The target is a coenzyme Q-binding protein of the COQ10 START domain family, from a Verrucomicrobiales bacterium.

Target sequence: MFPAKYTHRTCLNASPEEVYKWHENPLALRKLTPEKDSVEIIKPAALQEGSVAHLRIPLLGCCLYVDWLAKLENVKPNKEFSDLQLSGPFRVWKHRHVFASVRHNKCEMRDEIEFIVPGGRIVHSVIYPFVLNRMKRVFKHRHKVLIDEFGEVQPEFLIEDTQKN

Starting design, a 66-residue minibinder: MSEEEFEKAVGLIVKVLREELGFSDDAIDDVVEKMNKNKDDKEELAFFFYLLLTNEDFRDALKRSR

The predicted pose of the binder on its target:
Amino acid sequence: MFPAKYTHRTCLNASPEEVYKWHENPLALRKLTPEKDSVEIIKPAALQEGSVAHLRIPLLGCCLYVDWLAKLENVKPNKEFSDLQLSGPFRVWKHRHVFASVRHNKCEMRDEIEFIVPGGRIVHSVIYPFVLNRMKRVFKHRHKVLIDEFGEVQPEFLIEDTQKN
Amino acid sequence: MSEEEFEKAVGLIVKVLREELGFSDDAIDDVVEKMNKNKDDKEELAFFFYLLLTNEDFRDALKRSR
Repeated sequence: MFPAKYTHRTCLNASPEEVYKWHENPLALRKLTPEKDSVEIIKPAALQEGSVAHLRIPLLGCCLYVDWLAKLENVKPNKEFSDLQLSGPFRVWKHRHVFASVRHNKCEMRDEIEFIVPGGRIVHSVIYPFVLNRMKRVFKHRHKVLIDEFGEVQPEFLIEDTQKN
Repeated sequence: MSEEEFEKAVGLIVKVLREELGFSDDAIDDVVEKMNKNKDDKEELAFFFYLLLTNEDFRDALKRSR
């Protein structure tokens, strides 16, 4: 077993409340999922503790697929929520969504993933790099969607400007 | 992917399907045909190999699918 962590973060020109609320829309998951992967959303989850999403990931163009069931947990409105794999391609998968305030009405959106890839030396030396690169591509896409929706801001250029008049 | 690298990957998959999973020759031919149609997509093939090697539910479903 080979535990791993991955984090992707982006500062968005919207409040944590706005970004969190955007995720409450059941259609958000479709936008966050790369079209290239042709993922089928069998059942989206409401953004509520214990809700379960069911995704189907096709392979090799059609009749082969893997099902992925994820349960929402640690739901804290406007602050964070997590999904935990109940069944799917990993041995362990926990994905934490963090909506952190960084300045007035700006949000640092963080996707924090903890996962365990099963398998021995062959999986880790040959196949794991491709799995990791696919995961990075997926999360880069997710943050691109958020940037297109809300706009990106740079942390070092976030200037708190109080109203002078 | 190089042609040589692809052929080696196909050989490994055929061996697993036949020796560990008990696939018929016809089922193996179907999988190989699908791999050929996707041979330029390393990410897709690697994900298929990953699931085949690591996921019992996927292997069980693959045996029932034709």

The site on the target includes strands and loops around Ile57–Asp67 and Ser87–Arg91, the Val117–Gly119 loop, and a helical stretch from Ile122 to Arg137. All structures and binding effects here are computed estimates that only experiments could confirm. Each candidate adds binder mutations to the baseline, the best design so far, and is compared with it.

Q: What do E44S and F48Q, in the binder's third helix, do to the starting design?

A: They are predicted to diminish binding, so the baseline stays. In the starting design, Glu44 forms a salt bridge with target Arg134 and a hydrogen bond to the Leu60 backbone, while Phe48 rests against target Leu60 and Leu64. The candidate cannot be placed reliably on the target, so its contacts are unknown.

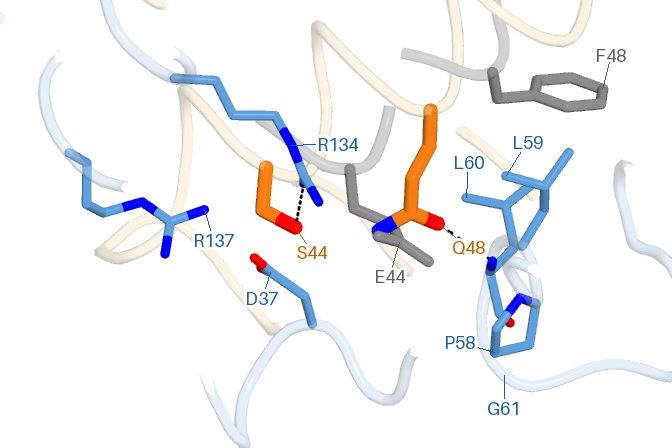
E44S and F48Q near target Leu59, Leu60 and Arg134, with old side chains gray, new ones orange and target residues blue. Throughout, dashed lines are the polar contacts of just the one model drawn; the text follows the consensus of the predictions, so the two can differ.

Q: How does K42P in helix 3 fare alongside A61Q in helix 4?

A: The pair is computed to be favorable and is carried forward. Pro42 lies against target Phe130, as the lysine did. Ala61 had no stable contact, whereas the longer Gln61 touches target Tyr65 and hydrogen-bonds to its backbone. That bond may explain the gain, though proline could also contribute.

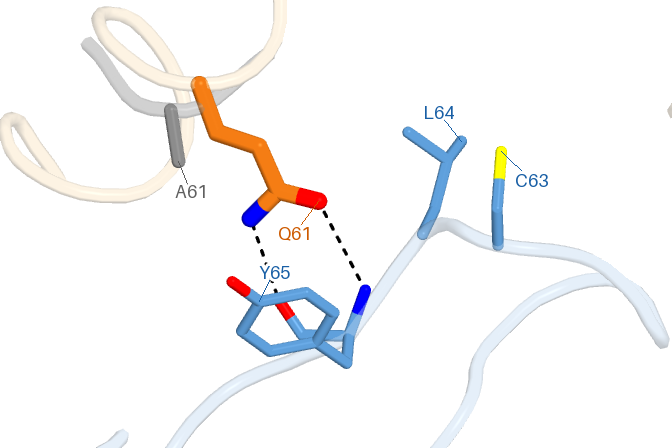
A61Q beside target Cys63, Leu64 and Tyr65.

Q: What follows from A46T and L53M in helix 3?

A: This candidate is predicted to be deleterious. Thr46 keeps alanine's contact with target Phe130, but Met53 lacks even leucine's faint touch on target Val123. Binder Pro42 loses target Phe130, Phe47 loses Pro89, and Glu44 loses its salt bridge. The branched threonine may disturb how the helix sits.

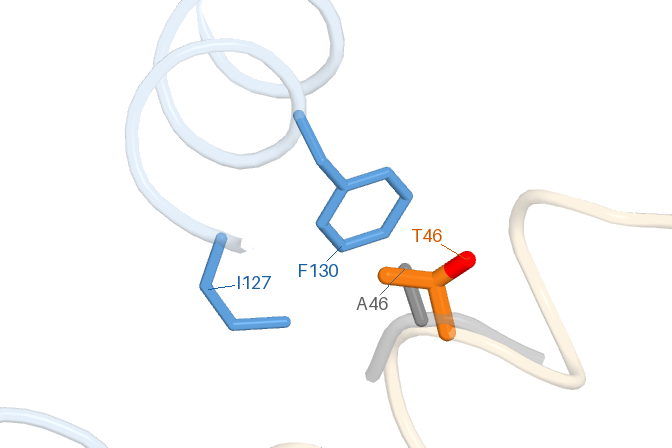
A46T beside target Ile127 and Phe130.

Q: What is the effect of combining E44N, F47L and L51T along helix 3?

A: Together they are predicted to boost binding greatly, and they enter the baseline. Asn44 gives up the salt bridge to target Arg134 but hydrogen-bonds to the backbone of Pro58 as well as Leu60. Leu47 trades target Val66 for Ile57 while keeping Leu59, Pro89 and Arg134. Thr51 retains leucine's partners, target Leu59, Val66 and Pro89.

Binder Met1, Met35 and Phe48 gain contacts, although Tyr50 loses its hydrogen bond to the target Pro89 backbone. Smaller side chains may let the helix settle better, but no single mutation can be credited.

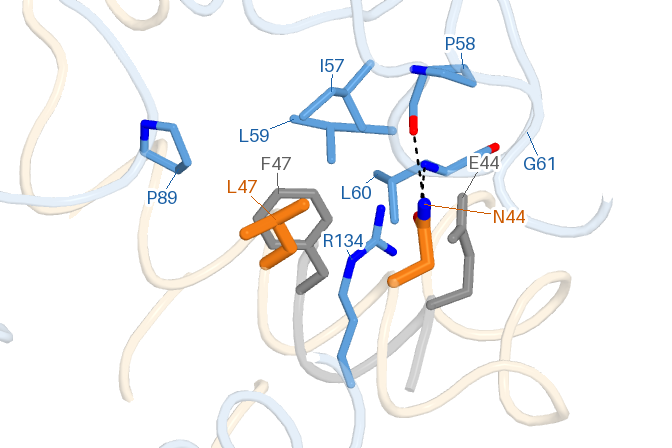
E44N and F47L among target Ile57, Pro58, Leu59, Leu60, Pro89 and Arg134.

Q: How does L12F in helix 1 perform with F48L and F49Y in helix 3?

A: The set is predicted to be neutral and is not kept. Position 12 moves from target Ile122 to Val123, Val126 and Ile127. Tyr49 adds target Val123 to its Ile127 contact, while Leu48 keeps target Leu60 but loses Leu59. These hydrophobic exchanges may offset one another, or each may matter little.

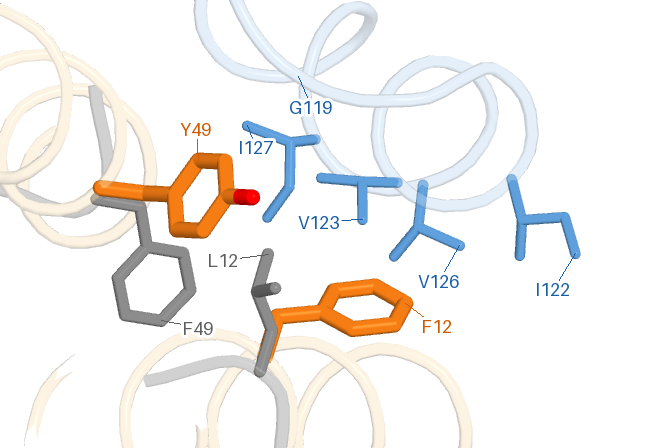
L12F and F49Y facing target Ile122, Val123, Val126 and Ile127.

Q: What happens with N44D and L47T?

A: Predicted binding diminishes. Asp44 hydrogen-bonds to the target backbone at Leu60 and Gly61 but no longer at Pro58, plausibly because it lacks asparagine's donor group. Thr47 keeps target Leu59 and hydrogen-bonds to Arg134, yet loses Ile57 and Pro89. A small polar residue probably fills this greasy spot less well than leucine.

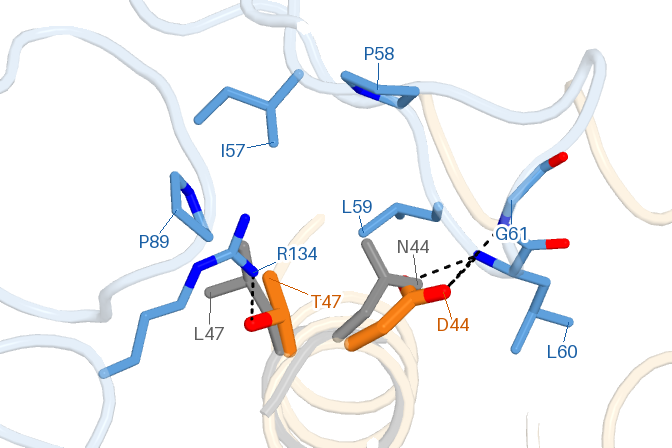
N44D and L47T near target Ile57 through Gly61, Pro89 and Arg134.

Q: Where do K8I in helix 1 and Y50M in helix 3 take the design?

A: They are predicted to be beneficial and join the baseline. Ile8 meets target Val126, as lysine did, but with an uncharged, nonpolar side chain. Met50 keeps target Phe90, Val117, Pro118 and Val131, exchanging Ile127 and Tyr128 for Pro89. Binder Ala46 loses target Phe130. Flexible methionine may fit this hydrophobic cluster better than a rigid ring, though either mutation could supply the gain.

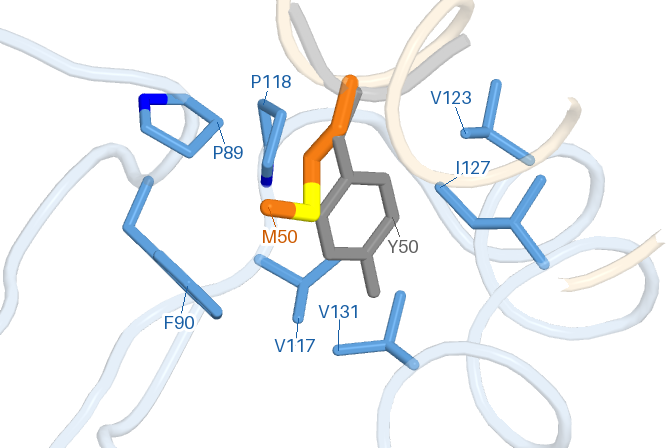
Y50M amid target Pro89, Phe90, Val117, Pro118 and Val131.

Q: What comes of L53E and N55Q, in helix 3 and the following loop?

A: The combination is computed to be unfavorable. Glu53 keeps target Pro118 and adds Gly119. Gln55 preserves asparagine's hydrogen bond to the target Gly88 backbone and adds one to the Asp67 backbone. Other packing is rearranged, with binder Met50 losing target Val117. Placing a charge against nonpolar Pro118 may cost more than the new bond returns.

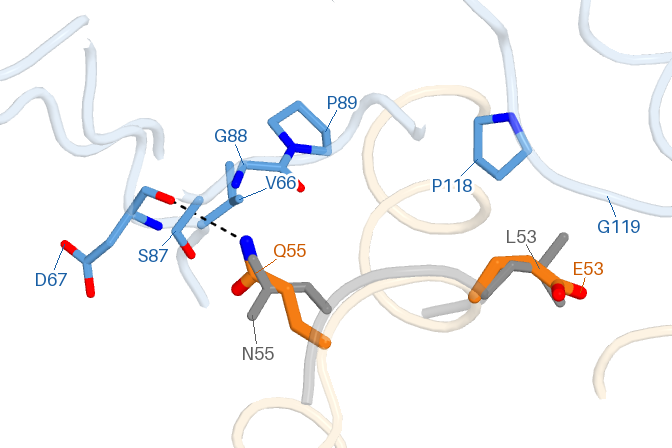
N55Q and L53E near target Asp67, Gly88, Pro118 and Gly119.

Q: How do E43Y and F48M in helix 3 compare with the baseline?

A: They are predicted to be strongly deleterious. Glu43 forms a salt bridge with target Arg137, despite lying near the like-charged Asp37. Tyr43 touches target Val131 and Arg134 but cannot pair charges. Met48 keeps phenylalanine's partners, target Leu59 and Leu60. Binder Met50 loses target Val131, and Asn55 loses its backbone bond. The missing salt bridge is a plausible cause, although it is not tested alone.

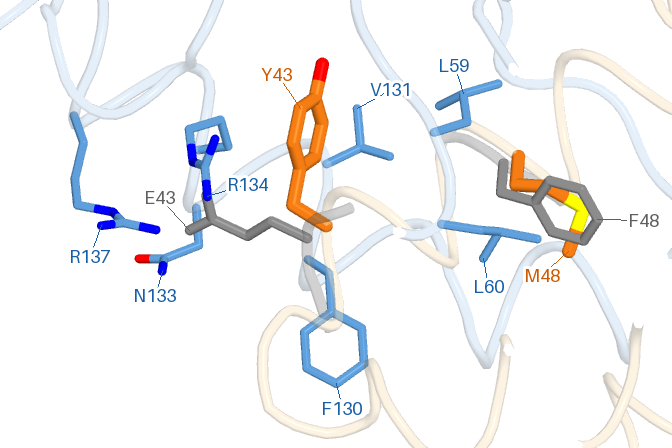
E43Y and F48M with target Leu59, Leu60, Val131, Arg134 and Arg137.

Q: What if N55Q is combined with D26E in helix 2 and S65V in helix 4?

A: The trio is predicted to diminish binding. Binder positions 26 and 65 have no lasting target contact before or after, and Gln55 keeps the bond to the target Gly88 backbone. Elsewhere some contacts appear and others vanish, including binder Ile8 against target Val126. The mutated residues' own contacts do not explain the decline.

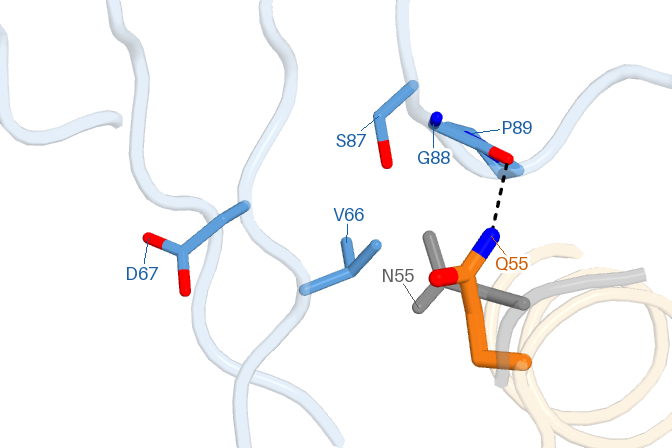
N55Q near target Asp67, Gly88 and Pro89.

Q: What do N38M in helix 2 and Q61I in helix 4 bring?

A: Their computed effect is unfavorable. Met38 still touches target Leu60 but lacks asparagine's hydrogen bond to its backbone, and Ile61 loses target Tyr65 altogether. Binder Asn44 also swaps its bond to the target Pro58 backbone for one to Arg134. Nonpolar side chains cannot replace amides as backbone partners, which likely accounts for the loss.

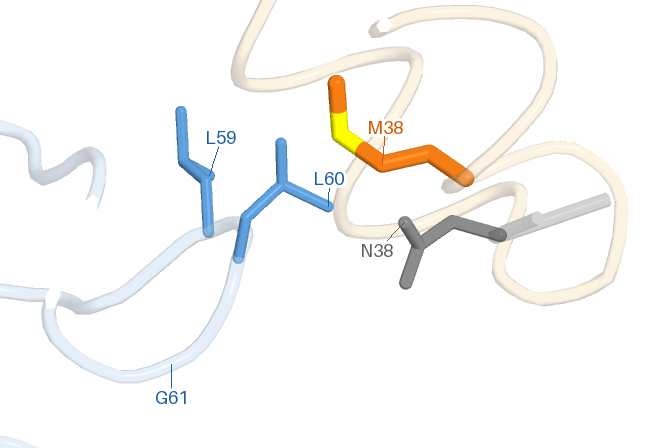
N38M beside target Leu59, Leu60 and Gly61.

Q: How does the binder respond to P42L in helix 3 and E56D in helix 4?

A: The result is predicted to be deleterious. Leu42 contacts target Phe130 just as proline does, and position 56 has no stable contact either way. Binder Ile8, Met35 and Phe48 lose target Val126, Leu60 and Leu59, respectively. Proline may help shape this end of the helix, but local contacts give no clear answer.

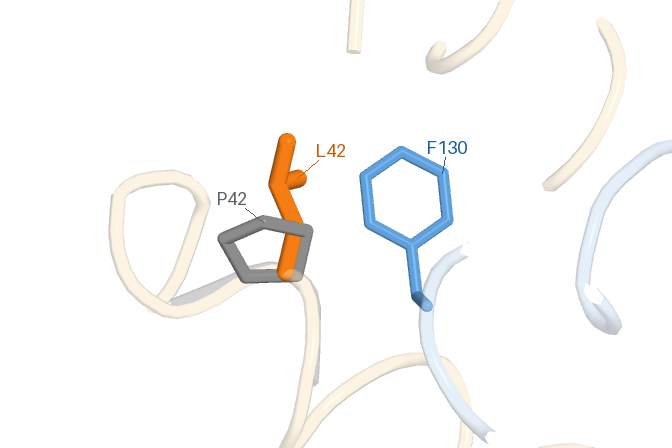
P42L beside target Phe130.

Q: What is the outcome of E43R with L47M?

A: Predicted binding diminishes sharply. Arg43 hydrogen-bonds to target Asn133 but puts a positive charge beside Arg137, probably turning attraction into repulsion. Met47 keeps target Pro89 and touches Arg134, yet loses leucine's contacts with Ile57 and Leu59. Binder Lys34 and Met35 also leave target Leu60. Both charge and packing may contribute.

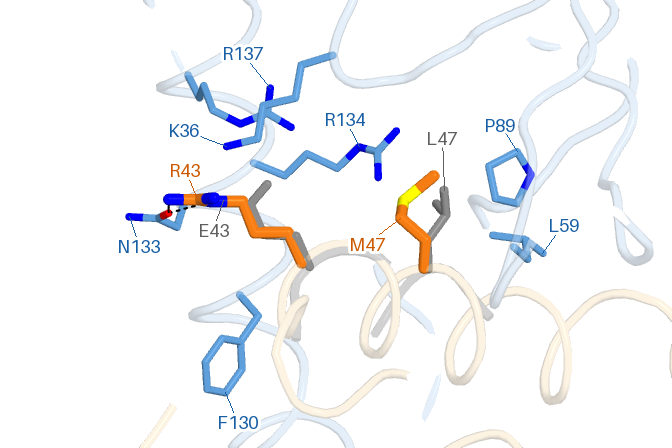
E43R and L47M near target Leu59, Pro89, Asn133, Arg134 and Arg137.

Q: How do the neighboring mutations F48P and F49L fare?

A: They are computed to be highly unfavorable. Pro48 still meets target Leu59 and Leu60, while Leu49 keeps target Ile127 and trades Val123 for Phe130. The binder shifts on the target, and its Asn38 loses the bond to the Leu60 backbone. Proline within a helix interrupts backbone hydrogen bonding, so it may distort the main binding face.

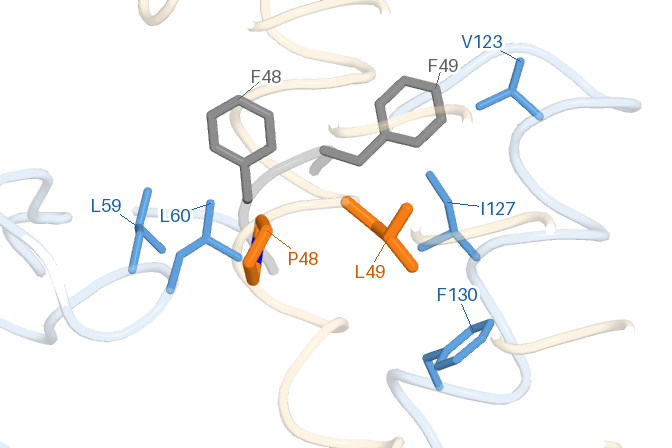
F48P and F49L with target Leu59, Leu60, Val123, Ile127 and Phe130.

Q: What results from E5S in helix 1 and K34T in helix 2?

A: The pair is predicted to be neutral, and the baseline stands. Glu5 only grazes target Val126 and Phe130, and Ser5 grazes just Val126. Thr34 touches target Leu60 as lysine does. Neither original charge has a salt bridge to the target to lose, which may explain the tolerance.

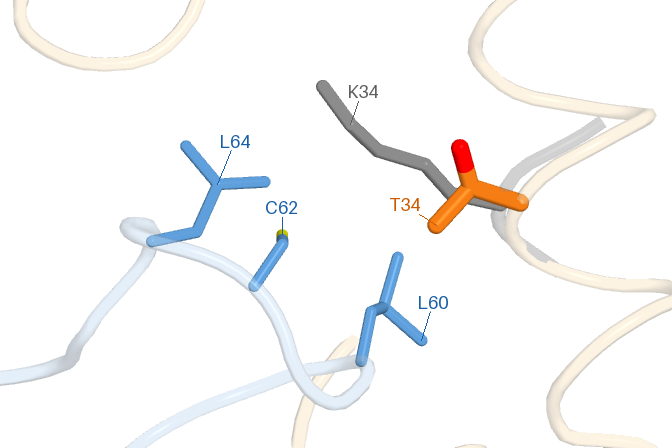
K34T near target Leu60, Cys62 and Leu64.

Q: What do N38Y and E43D do?

A: They are predicted to diminish binding and are not kept. Tyr38 lies against target Leu60 and Gly61 but lacks asparagine's backbone hydrogen bond, as Met38 did. Asp43 preserves the salt bridge to target Arg137 and no longer sits close to Asp37. Binder Leu47 loses target Ile57. The missing bond is a reasonable suspect, though the shorter acid may also matter.

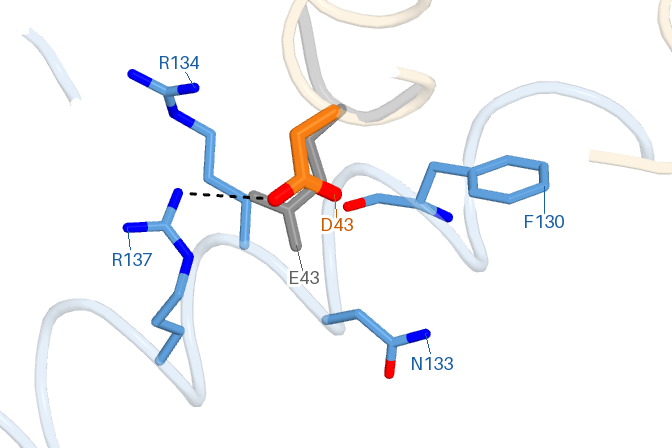
E43D near target Asn133, Arg134 and Arg137.

The best design overall carries K42P, A61Q, E44N, F47L, L51T, K8I and Y50M. It is predicted to bind far better than the starting design, and its interface is modelled with confidence.

Final sequence: MSEEEFEIAVGLIVKVLREELGFSDDAIDDVVEKMNKNKDDPENLALFFMTLLTNEDFRDQLKRSR

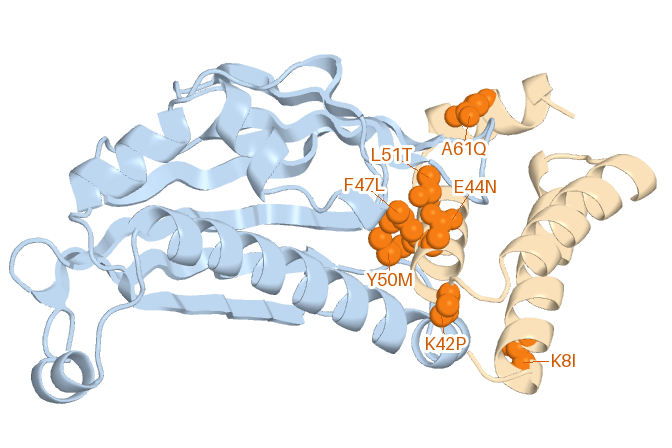
The final complex, with the target pale blue, the binder pale orange and side chains that differ from the start as orange spheres.

The predictions favor a largely hydrophobic interface centered on binder helix 3, although mutations were always tested in groups, so individual preferences are inferred. Leu47 and the compact Thr51 sit against target Leu59 and Pro89, and flexible Met50 fits among target Phe90, Val117, Pro118 and Val131. Phe48 covers target Leu59 and Leu60, while Ile8, Pro42 and Phe49 offer nonpolar surfaces to the target helix. Leucine at 48 and tyrosine at 49 appear tolerated together.

Around this core, the models favor amides that hydrogen-bond to the target backbone: binder Asn38 to Leu60, Asn44 to Pro58 and Leu60, Asn55 to Gly88, and Gln61 to Tyr65. They also favor glutamate at binder position 43, opposite target Arg137. They argue against removing or reversing that charge, replacing those amides, putting threonine or methionine at 47, changing Leu53 to methionine or glutamate, and placing proline at 48.